Interviewer: The target is the small subunit of assimilatory nitrite reductase [NAD(P)H] from Bacillales.

Target sequence: MAFVEAGRKVFVANRNELTVGLGKKVEIEGRELALFMQEDGSVRVLDNKCPHKGGPLSEGIVSGNYVYCPLHDWKICMKTGSAQGGDQGNVACFTVKVEGDNIYVFI

Starting nanobody: EVQLVESGGGLVQPGGSLTLSCAASGFTVSSYIMAWYRQAPGKKRELVAGINPRAGTGYMDSVKGRFTISRDNAKNSVYLQMNSLRAEDTAVYYCAALVPPPREGLYWGQGTLVTVSS

Folding the sequences together gives this model.
């Protein structure tokens, strides 16, 4: 049987804790992560620290595949972690697994 | 033109309640994500509560169970009912709207001050 996953699978939240369009902060093993649920029920997980000055992405608001950081209205693509428009910087994106209502990330 | 006007702030004792209002013009509140943020002196602005077009709501952990966001589509307004207030809830509260393209971004009201003090 092929070994499918690298890294450790870690539970971070239940899907019932998320609201479409709004972020949730979780702290796991010394990391701050930002969780977002999209319209189709899929979940994105990013590093919570915006590349600018570490602003909290979980405090942002989501439209489509983008989160808008509240500190400077930075628009960040949740698929790539890249700042959009004229902004610079990237945010780490984490691999997510959803099993039933349980959300896991690979660290 | 998008405008957001907050009202309802004031001085209240710990354990008390306030209702904040946000009157919107230039757009329909039920079509966008609406949110309340707050900022205490010397602190970062933080998301308090949000409501999406499908009436789904979300809250920061420290206010969950105490604060309720709602909207009244007929008055084109959003509200924050704040109960069991604590000193750490002292802040300027801002209404915000996420506006889609072409003028995408967060639009902000001027804020309303809430002071929780004995």
């Amino acid at each position: 049987m092929a070994f499918v996953e690298a890294g450790r699978k870690v539970f971070v939240a239940n899907r019932n804790e998320l609201t479409v369009g709004l972020g949730k902060k979780v702290e796991i093993e010394g990391r701050e992560l930002a969780l977002f649920m999209q319209e189709d029920g899929s979940v994105r997980v990013l590093d919570n620290k915006c590349p600018h000055k570490g602003g909290p992405l979980s405090e942002g608001i989501v439209s489509g595949n983008y989160v808008y950081c509240p500190l400077h209205d930075w628009k960040i693509c949740m698929k790539t972690g890249s700042a959009q428009g004229g902004d610079q910087g990237n945010v780490a994106c984490f691999t997510v697994k959803v099993e039933g209502d349980n959300i896991y990330v690979f660290i | 033109e998008v405008q957001l006007v907050e009202s309802g702030g004031g001085l209240v004792q710990p354990g008390g309640s306030l209702t904040l209002s946000c009157a919107a013009s230039g757009f329909t509140v039920s079509s966008y994500i609406m949110a309340w943020y707050r900022q205490a002196p010397g602190k970062k602005r933080e998301l308090v509560a949000g409501i999406n077009p499908r009436a789904g709501t979300g809250y920061m952990d420290s206010v969950k169970g105490r604060f309720t966001i709602s909207r009244d589509n007929a008055k084109n307004s959003v509200y924050l009912q704040m109960n069991s207030l604590r000193a750490e809830d002292t802040a300027v509260y801002y209404c915000a709207a996420l506006v889609p393209p072409p003028r995408e971004g967060l639009y902000w009201g001027q804020g309303t001050l809430v002071t929780v003090s004995s």

Designer: All structures and binding outcomes here come from computational prediction, not measurement.

Interviewer: Numbering each chain sequentially, what does G50V+E104I do to the nanobody?

Designer: It is predicted to weaken binding. In CDR2, Gly50 only grazes target Leu22, while CDR3's Glu104 packs against and hydrogen-bonds to target Tyr68 and forms a salt bridge with target Lys75. Isoleucine can make neither polar bond, but the new pose is uncertain, and neither mutation can be blamed alone.

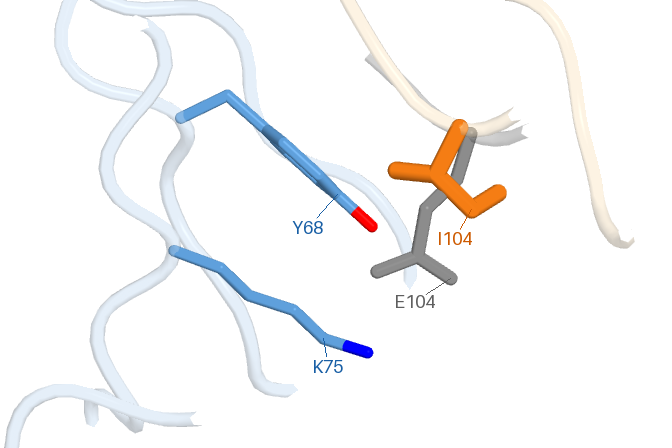
E104I laid onto the earlier pose, with the old side chain gray, the new one orange, and target Tyr68 and Lys75 blue. The close-ups each come from a single predicted structure, whose polar contacts are dashed; some don't hold up in repeat predictions, and the text doesn't count them.

Interviewer: What about L106D?

Designer: That is predicted to diminish binding. Leu106 in CDR3 rests on target Ile61 and Pro70. The variant has no reliable placement, plausibly because a charge suits that nonpolar patch poorly.

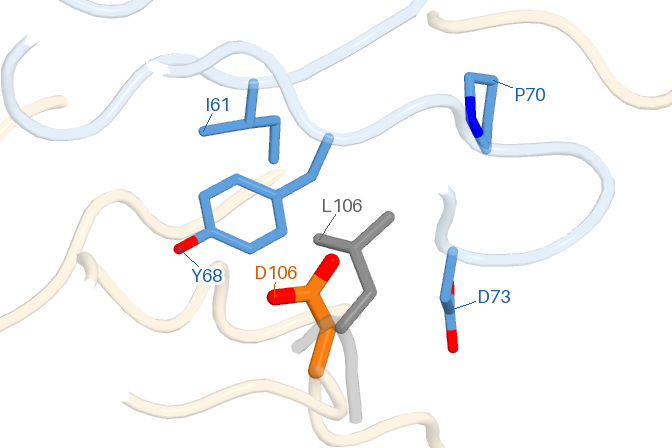
L106D laid onto the earlier pose, beside target Ile61, Tyr68, Pro70 and Asp73.

Interviewer: And A35D, in CDR1?

Designer: It is predicted to weaken binding. Ala35 lightly touches target Ile61. Aspartate's contacts are unresolved, but burying a carboxylate beside that hydrophobic residue would probably be costly.

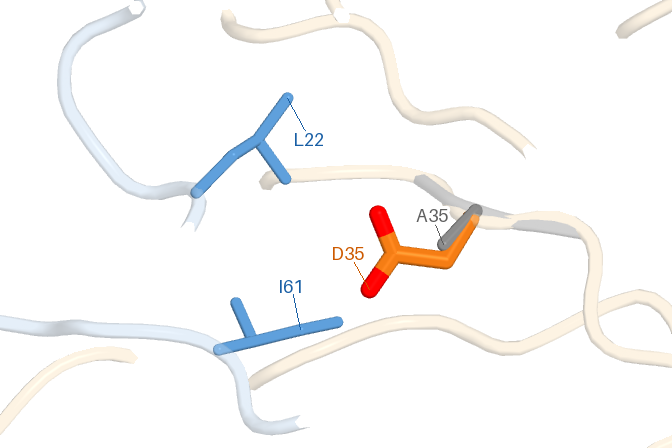
A35D laid onto the earlier pose, near target Leu22 and Ile61.

Interviewer: How does G56N fare?

Designer: This CDR2 mutation is predicted to diminish binding. Gly56 just brushes target Thr19, and the variant cannot be placed with confidence. The loop may need glycine's small size or backbone freedom.

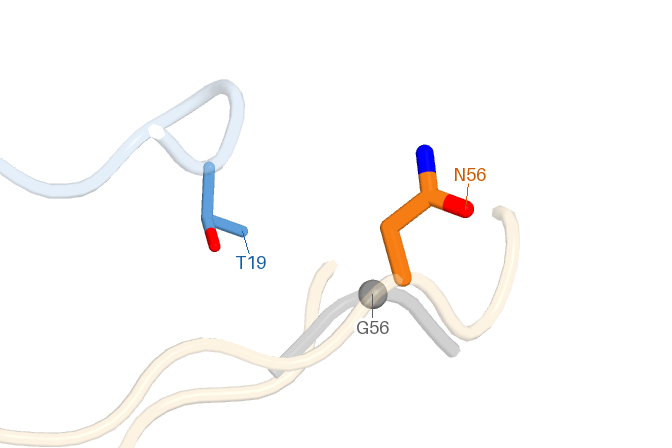
G56N beside target Thr19.

Interviewer: What happens with I33Q+G56H?

Designer: Together they are predicted to weaken binding, leaving no dependable pose. Ile33 in CDR1 lies against target Gly21 and Ile61. Glutamine puts a polar group there, while histidine adds bulk near target Thr19, and either could be responsible.

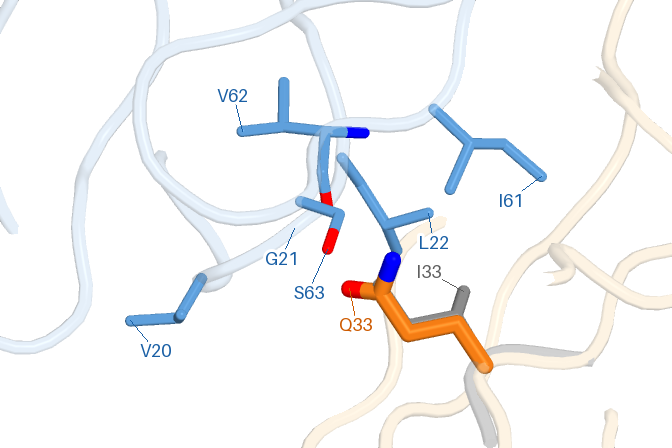
I33Q laid onto the earlier pose, near target Gly21, Leu22 and Ile61.

Interviewer: And I51D?

Designer: Predicted binding stays about the same, so the mutation is not kept. Ile51 in CDR2 skims target Leu22, and aspartate makes no lasting contact. Binder Ala55 gains packing on target Val20 while binder Ile33 loses target Gly21, changes that may offset each other.

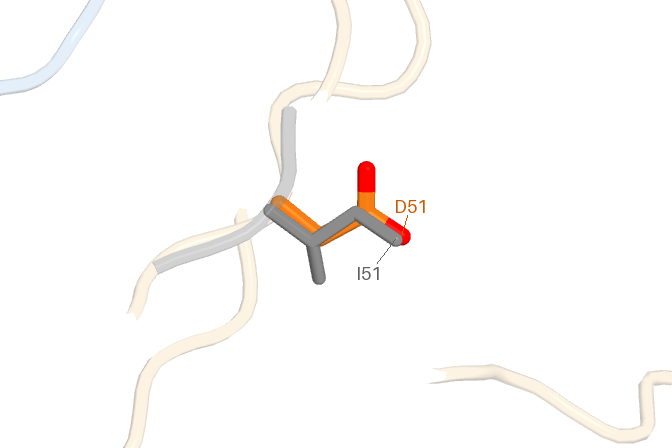
I51D, with no target residue close enough to draw.

Interviewer: What does E104Q do?

Designer: It is predicted to diminish binding. Glutamine keeps glutamate's shape and can hydrogen-bond, but lacks the charge for a salt bridge with target Lys75. Its contacts are uncertain, yet so conservative a swap suggests that the charge matters.

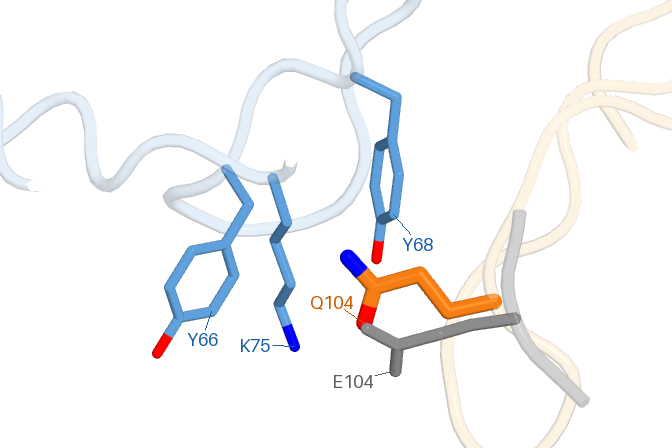
E104Q laid onto the earlier pose, with target Tyr66, Tyr68 and Lys75.

Interviewer: How about I33Y+N52I?

Designer: The pair is predicted to weaken binding, with no clear pose. Tyrosine may crowd Ile33's place against target Gly21 and Ile61. In CDR2, isoleucine removes the amide of Asn52, a residue that hydrogen-bonds to the backbone of target Val20. Their effects cannot be separated here.

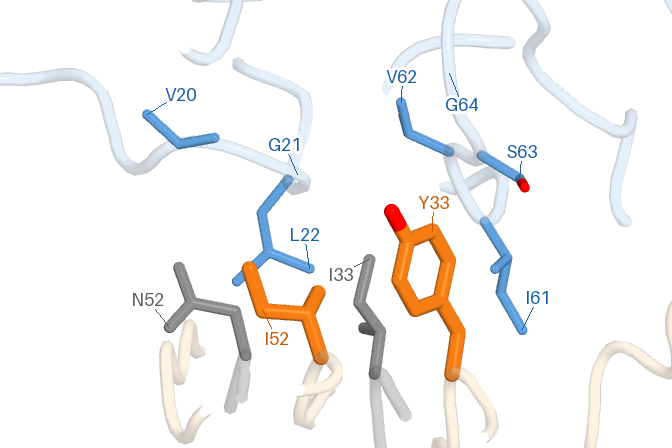
I33Y+N52I near target Val20, Gly21, Leu22 and Ile61.

Interviewer: And T57Q?

Designer: It is predicted to leave binding essentially unchanged, and the starting nanobody remains the working design. Both residues hydrogen-bond to target Thr19 through the CDR2 backbone, which probably explains the tolerance.

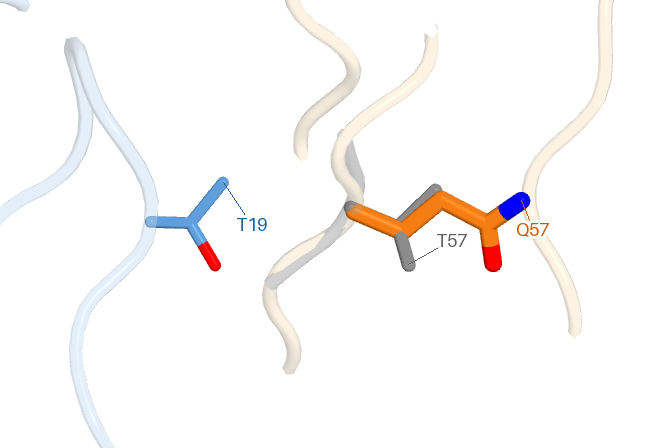
T57Q beside target Thr19.

Interviewer: What comes of E104Y?

Designer: Tyrosine here is predicted to diminish binding. A ring could in principle stack on target Tyr68, but no trustworthy pose supports that, and it cannot replace glutamate's charge pairing with target Lys75.

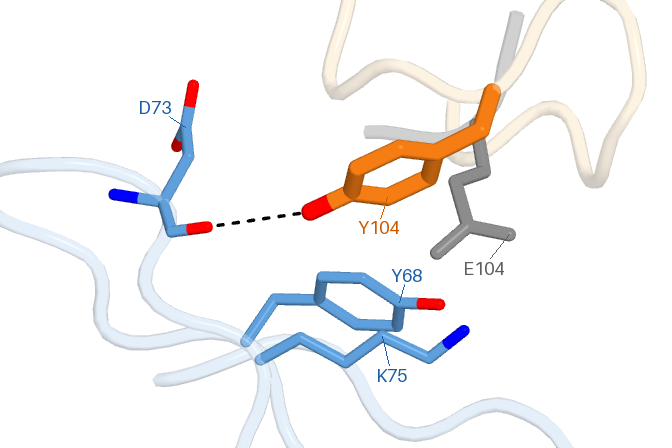
E104Y with target Tyr68, Asp73 and Lys75.

Interviewer: What about P100K?

Designer: It is predicted to boost binding, and this becomes the working design. Neither proline nor lysine at this CDR3 position keeps steady contact with the target, so the contacts do not explain the gain. Removing proline's constraint might let the loop settle differently.

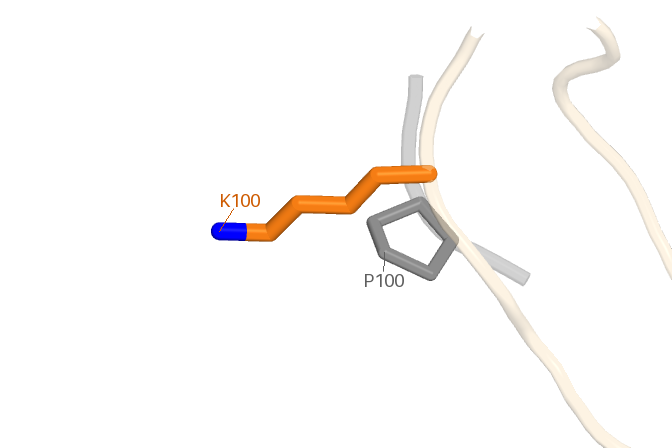
P100K, with no target residue near enough to show.

Interviewer: On that background, what does I33Y do?

Designer: It is predicted to weaken binding sharply. Isoleucine fits against target Gly21 and Ile61, whereas the tyrosine design finds no convincing placement. With the mutation now isolated, excess bulk is a reasonable inference.

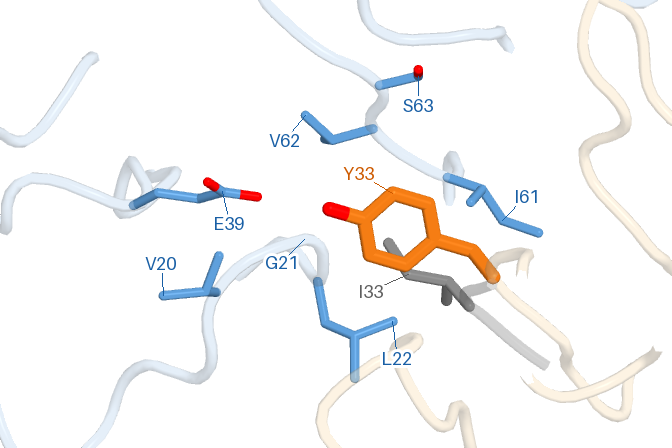
I33Y near target Val20, Gly21, Leu22 and Ile61.

Interviewer: And E104R?

Designer: That is predicted to diminish binding greatly. In the working design, Glu104 still lies against target Tyr68 and pairs with target Lys75. Arginine's position is unresolved, but reversing the charge would likely turn attraction into repulsion.

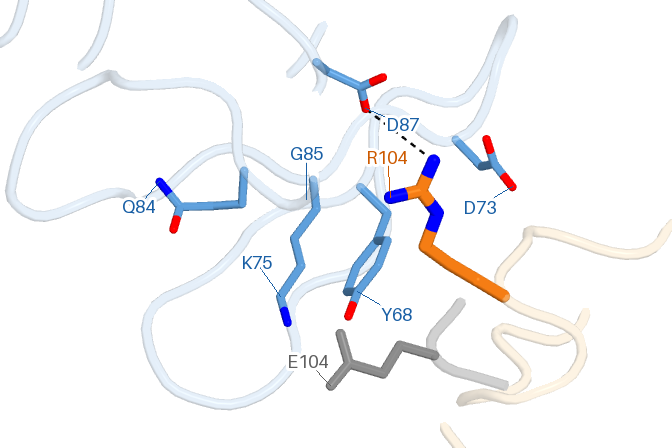
E104R near target Tyr68, Asp73, Lys75 and Asp87.

Interviewer: How does I33L+G56L fare?

Designer: This design is predicted to weaken binding severely, and its pose is uncertain. Leucine branches differently from isoleucine and may fit target Gly21 and Ile61 less well. Replacing Gly56 near target Thr19 may also strain the loop, so the cause is ambiguous.

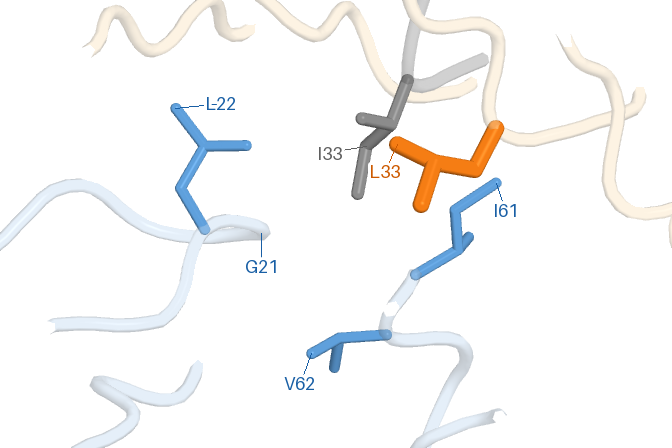
I33L with target Gly21, Leu22, Ile61 and Val62.

Interviewer: What does G56N do with Lys100 present?

Designer: Again it is predicted to diminish binding, without a reliable pose. Glycine's faint contact with target Thr19 hardly explains that, which points toward a role in loop shape.

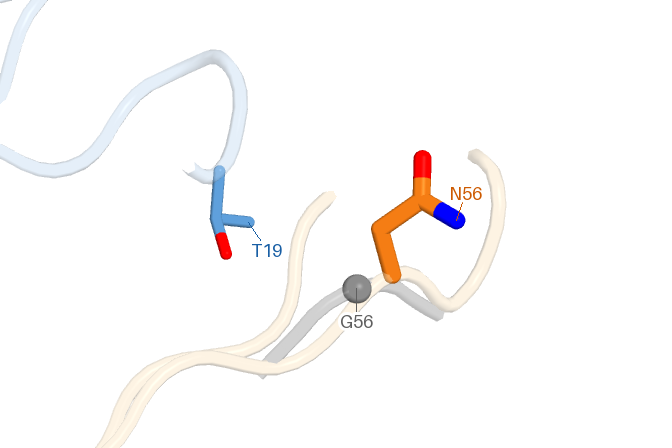
G56N next to target Thr19.

Interviewer: And G58K?

Designer: It is predicted to strengthen binding greatly, and joins P100K in the working design. Gly58 in CDR2 scarcely reaches target Thr19 and Leu22. Lysine packs along target Leu22 and Gly23 and hydrogen-bonds to the backbones of target Gly23 and Ser58. Its long carbon chain and terminal amine seem well suited to a nonpolar surface with backbone carbonyls beyond it. Elsewhere, binder Ile33 gains packing on target Leu22, and binder Trp108 gains a hydrogen bond to target Asp73.

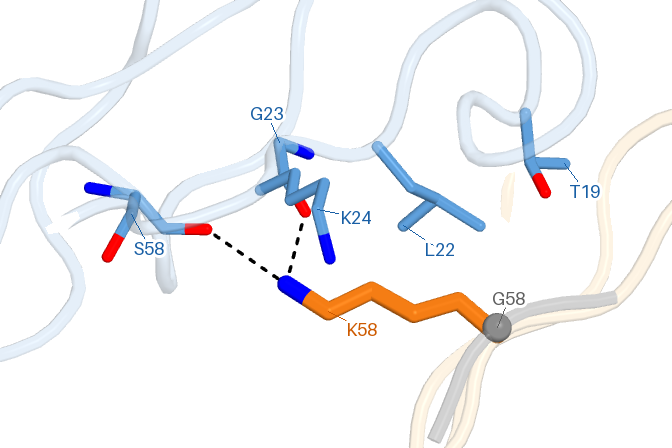
G58K with target Thr19, Leu22, Gly23, Lys24 and Ser58.

Interviewer: What happens with I33M?

Designer: Methionine is predicted to weaken binding substantially. It meets target Gly21, Leu22 and Ile61 just as isoleucine does, so the contacts do not account for the loss. Perhaps the stiffer, beta-branched isoleucine fits more snugly and gives up less freedom on binding.

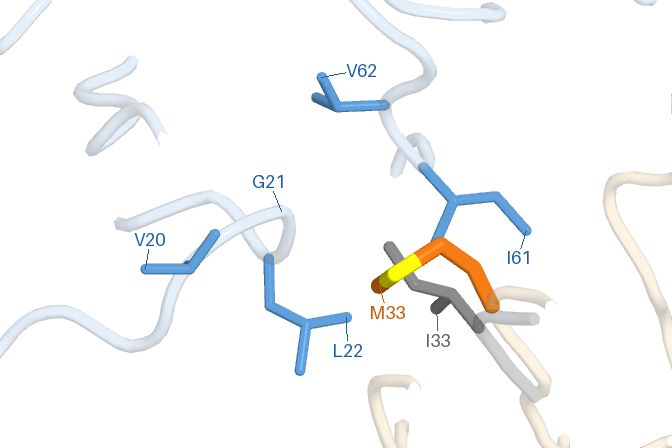
I33M near target Gly21, Leu22 and Ile61.

Interviewer: How about M34T+L106F?

Designer: The combination is predicted to boost binding, and both mutations are kept. Neither residue at CDR1 position 34 holds a target contact. Leu106 by now packs against target Ile61 and Tyr68. Phenylalanine keeps those, adds target Cys69 and Pro70, and hydrogen-bonds through its own backbone to target Asp73. Meanwhile, binder Leu98 loses its contact with target Val62, and binder Trp108 its bond to target Asp73. The broader ring may cover this patch better, but its contribution is not isolated from M34T.

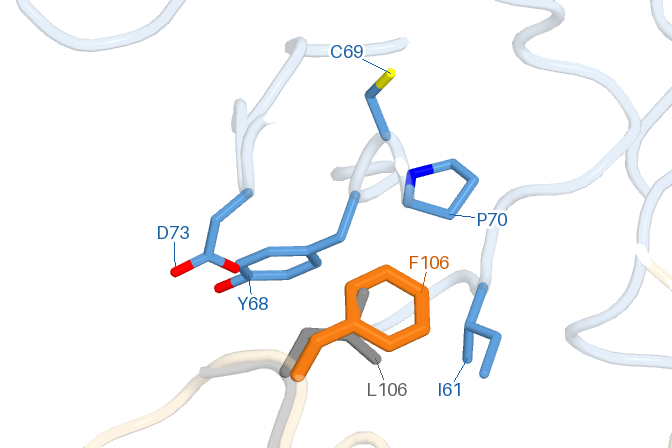
L106F with target Ile61, Tyr68, Cys69, Pro70 and Asp73.

Interviewer: Which design is best overall?

Designer: The one carrying M34T+G58K+P100K+L106F. Together these mutations are predicted to strengthen binding greatly over the start, with a confidently modelled interface.

Final sequence: EVQLVESGGGLVQPGGSLTLSCAASGFTVSSYITAWYRQAPGKKRELVAGINPRAGTKYMDSVKGRFTISRDNAKNSVYLQMNSLRAEDTAVYYCAALVKPPREGFYWGQGTLVTVSS

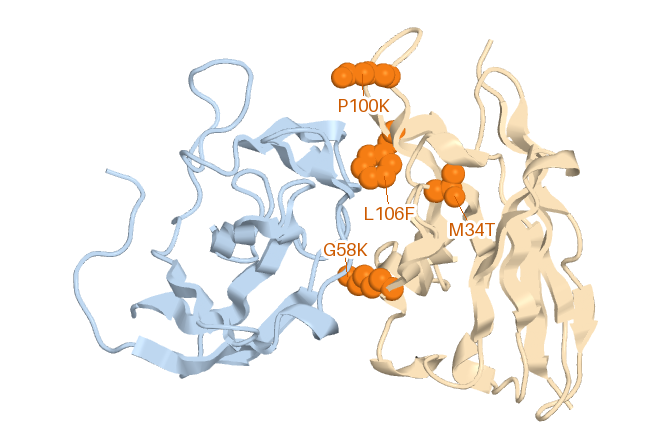
The whole final complex, with the target pale blue, the binder pale orange and side chains that differ from the start as orange spheres.

Interviewer: What does this target want from a binder?

Designer: The predictions favor nonpolar packing around target Leu22, Ile61, Tyr68 and Pro70, supported by specific polar bonds. On the binder, that means isoleucine at 33, lysine at 58 to reach the target's backbone, and glutamate at 104 to pair with target Lys75. Position 106 favors a hydrophobic side chain, with phenylalanine doing best in the company of Thr34. Lys100 is favored too, despite having no steady contact.

Binder Tyr37 and Leu47 hydrogen-bond to target Glu59, Asn52 to target Val20, and Leu98 packs on target Ile61 and Tyr68, though none of these four is mutated alone. Binder positions 51 and 57 each tolerate the one replacement tried.

The predictions argue against aspartate at 35 or 106, removing the negative charge at 104, replacing Gly56, and exchanging Ile33, even for another hydrophobic residue.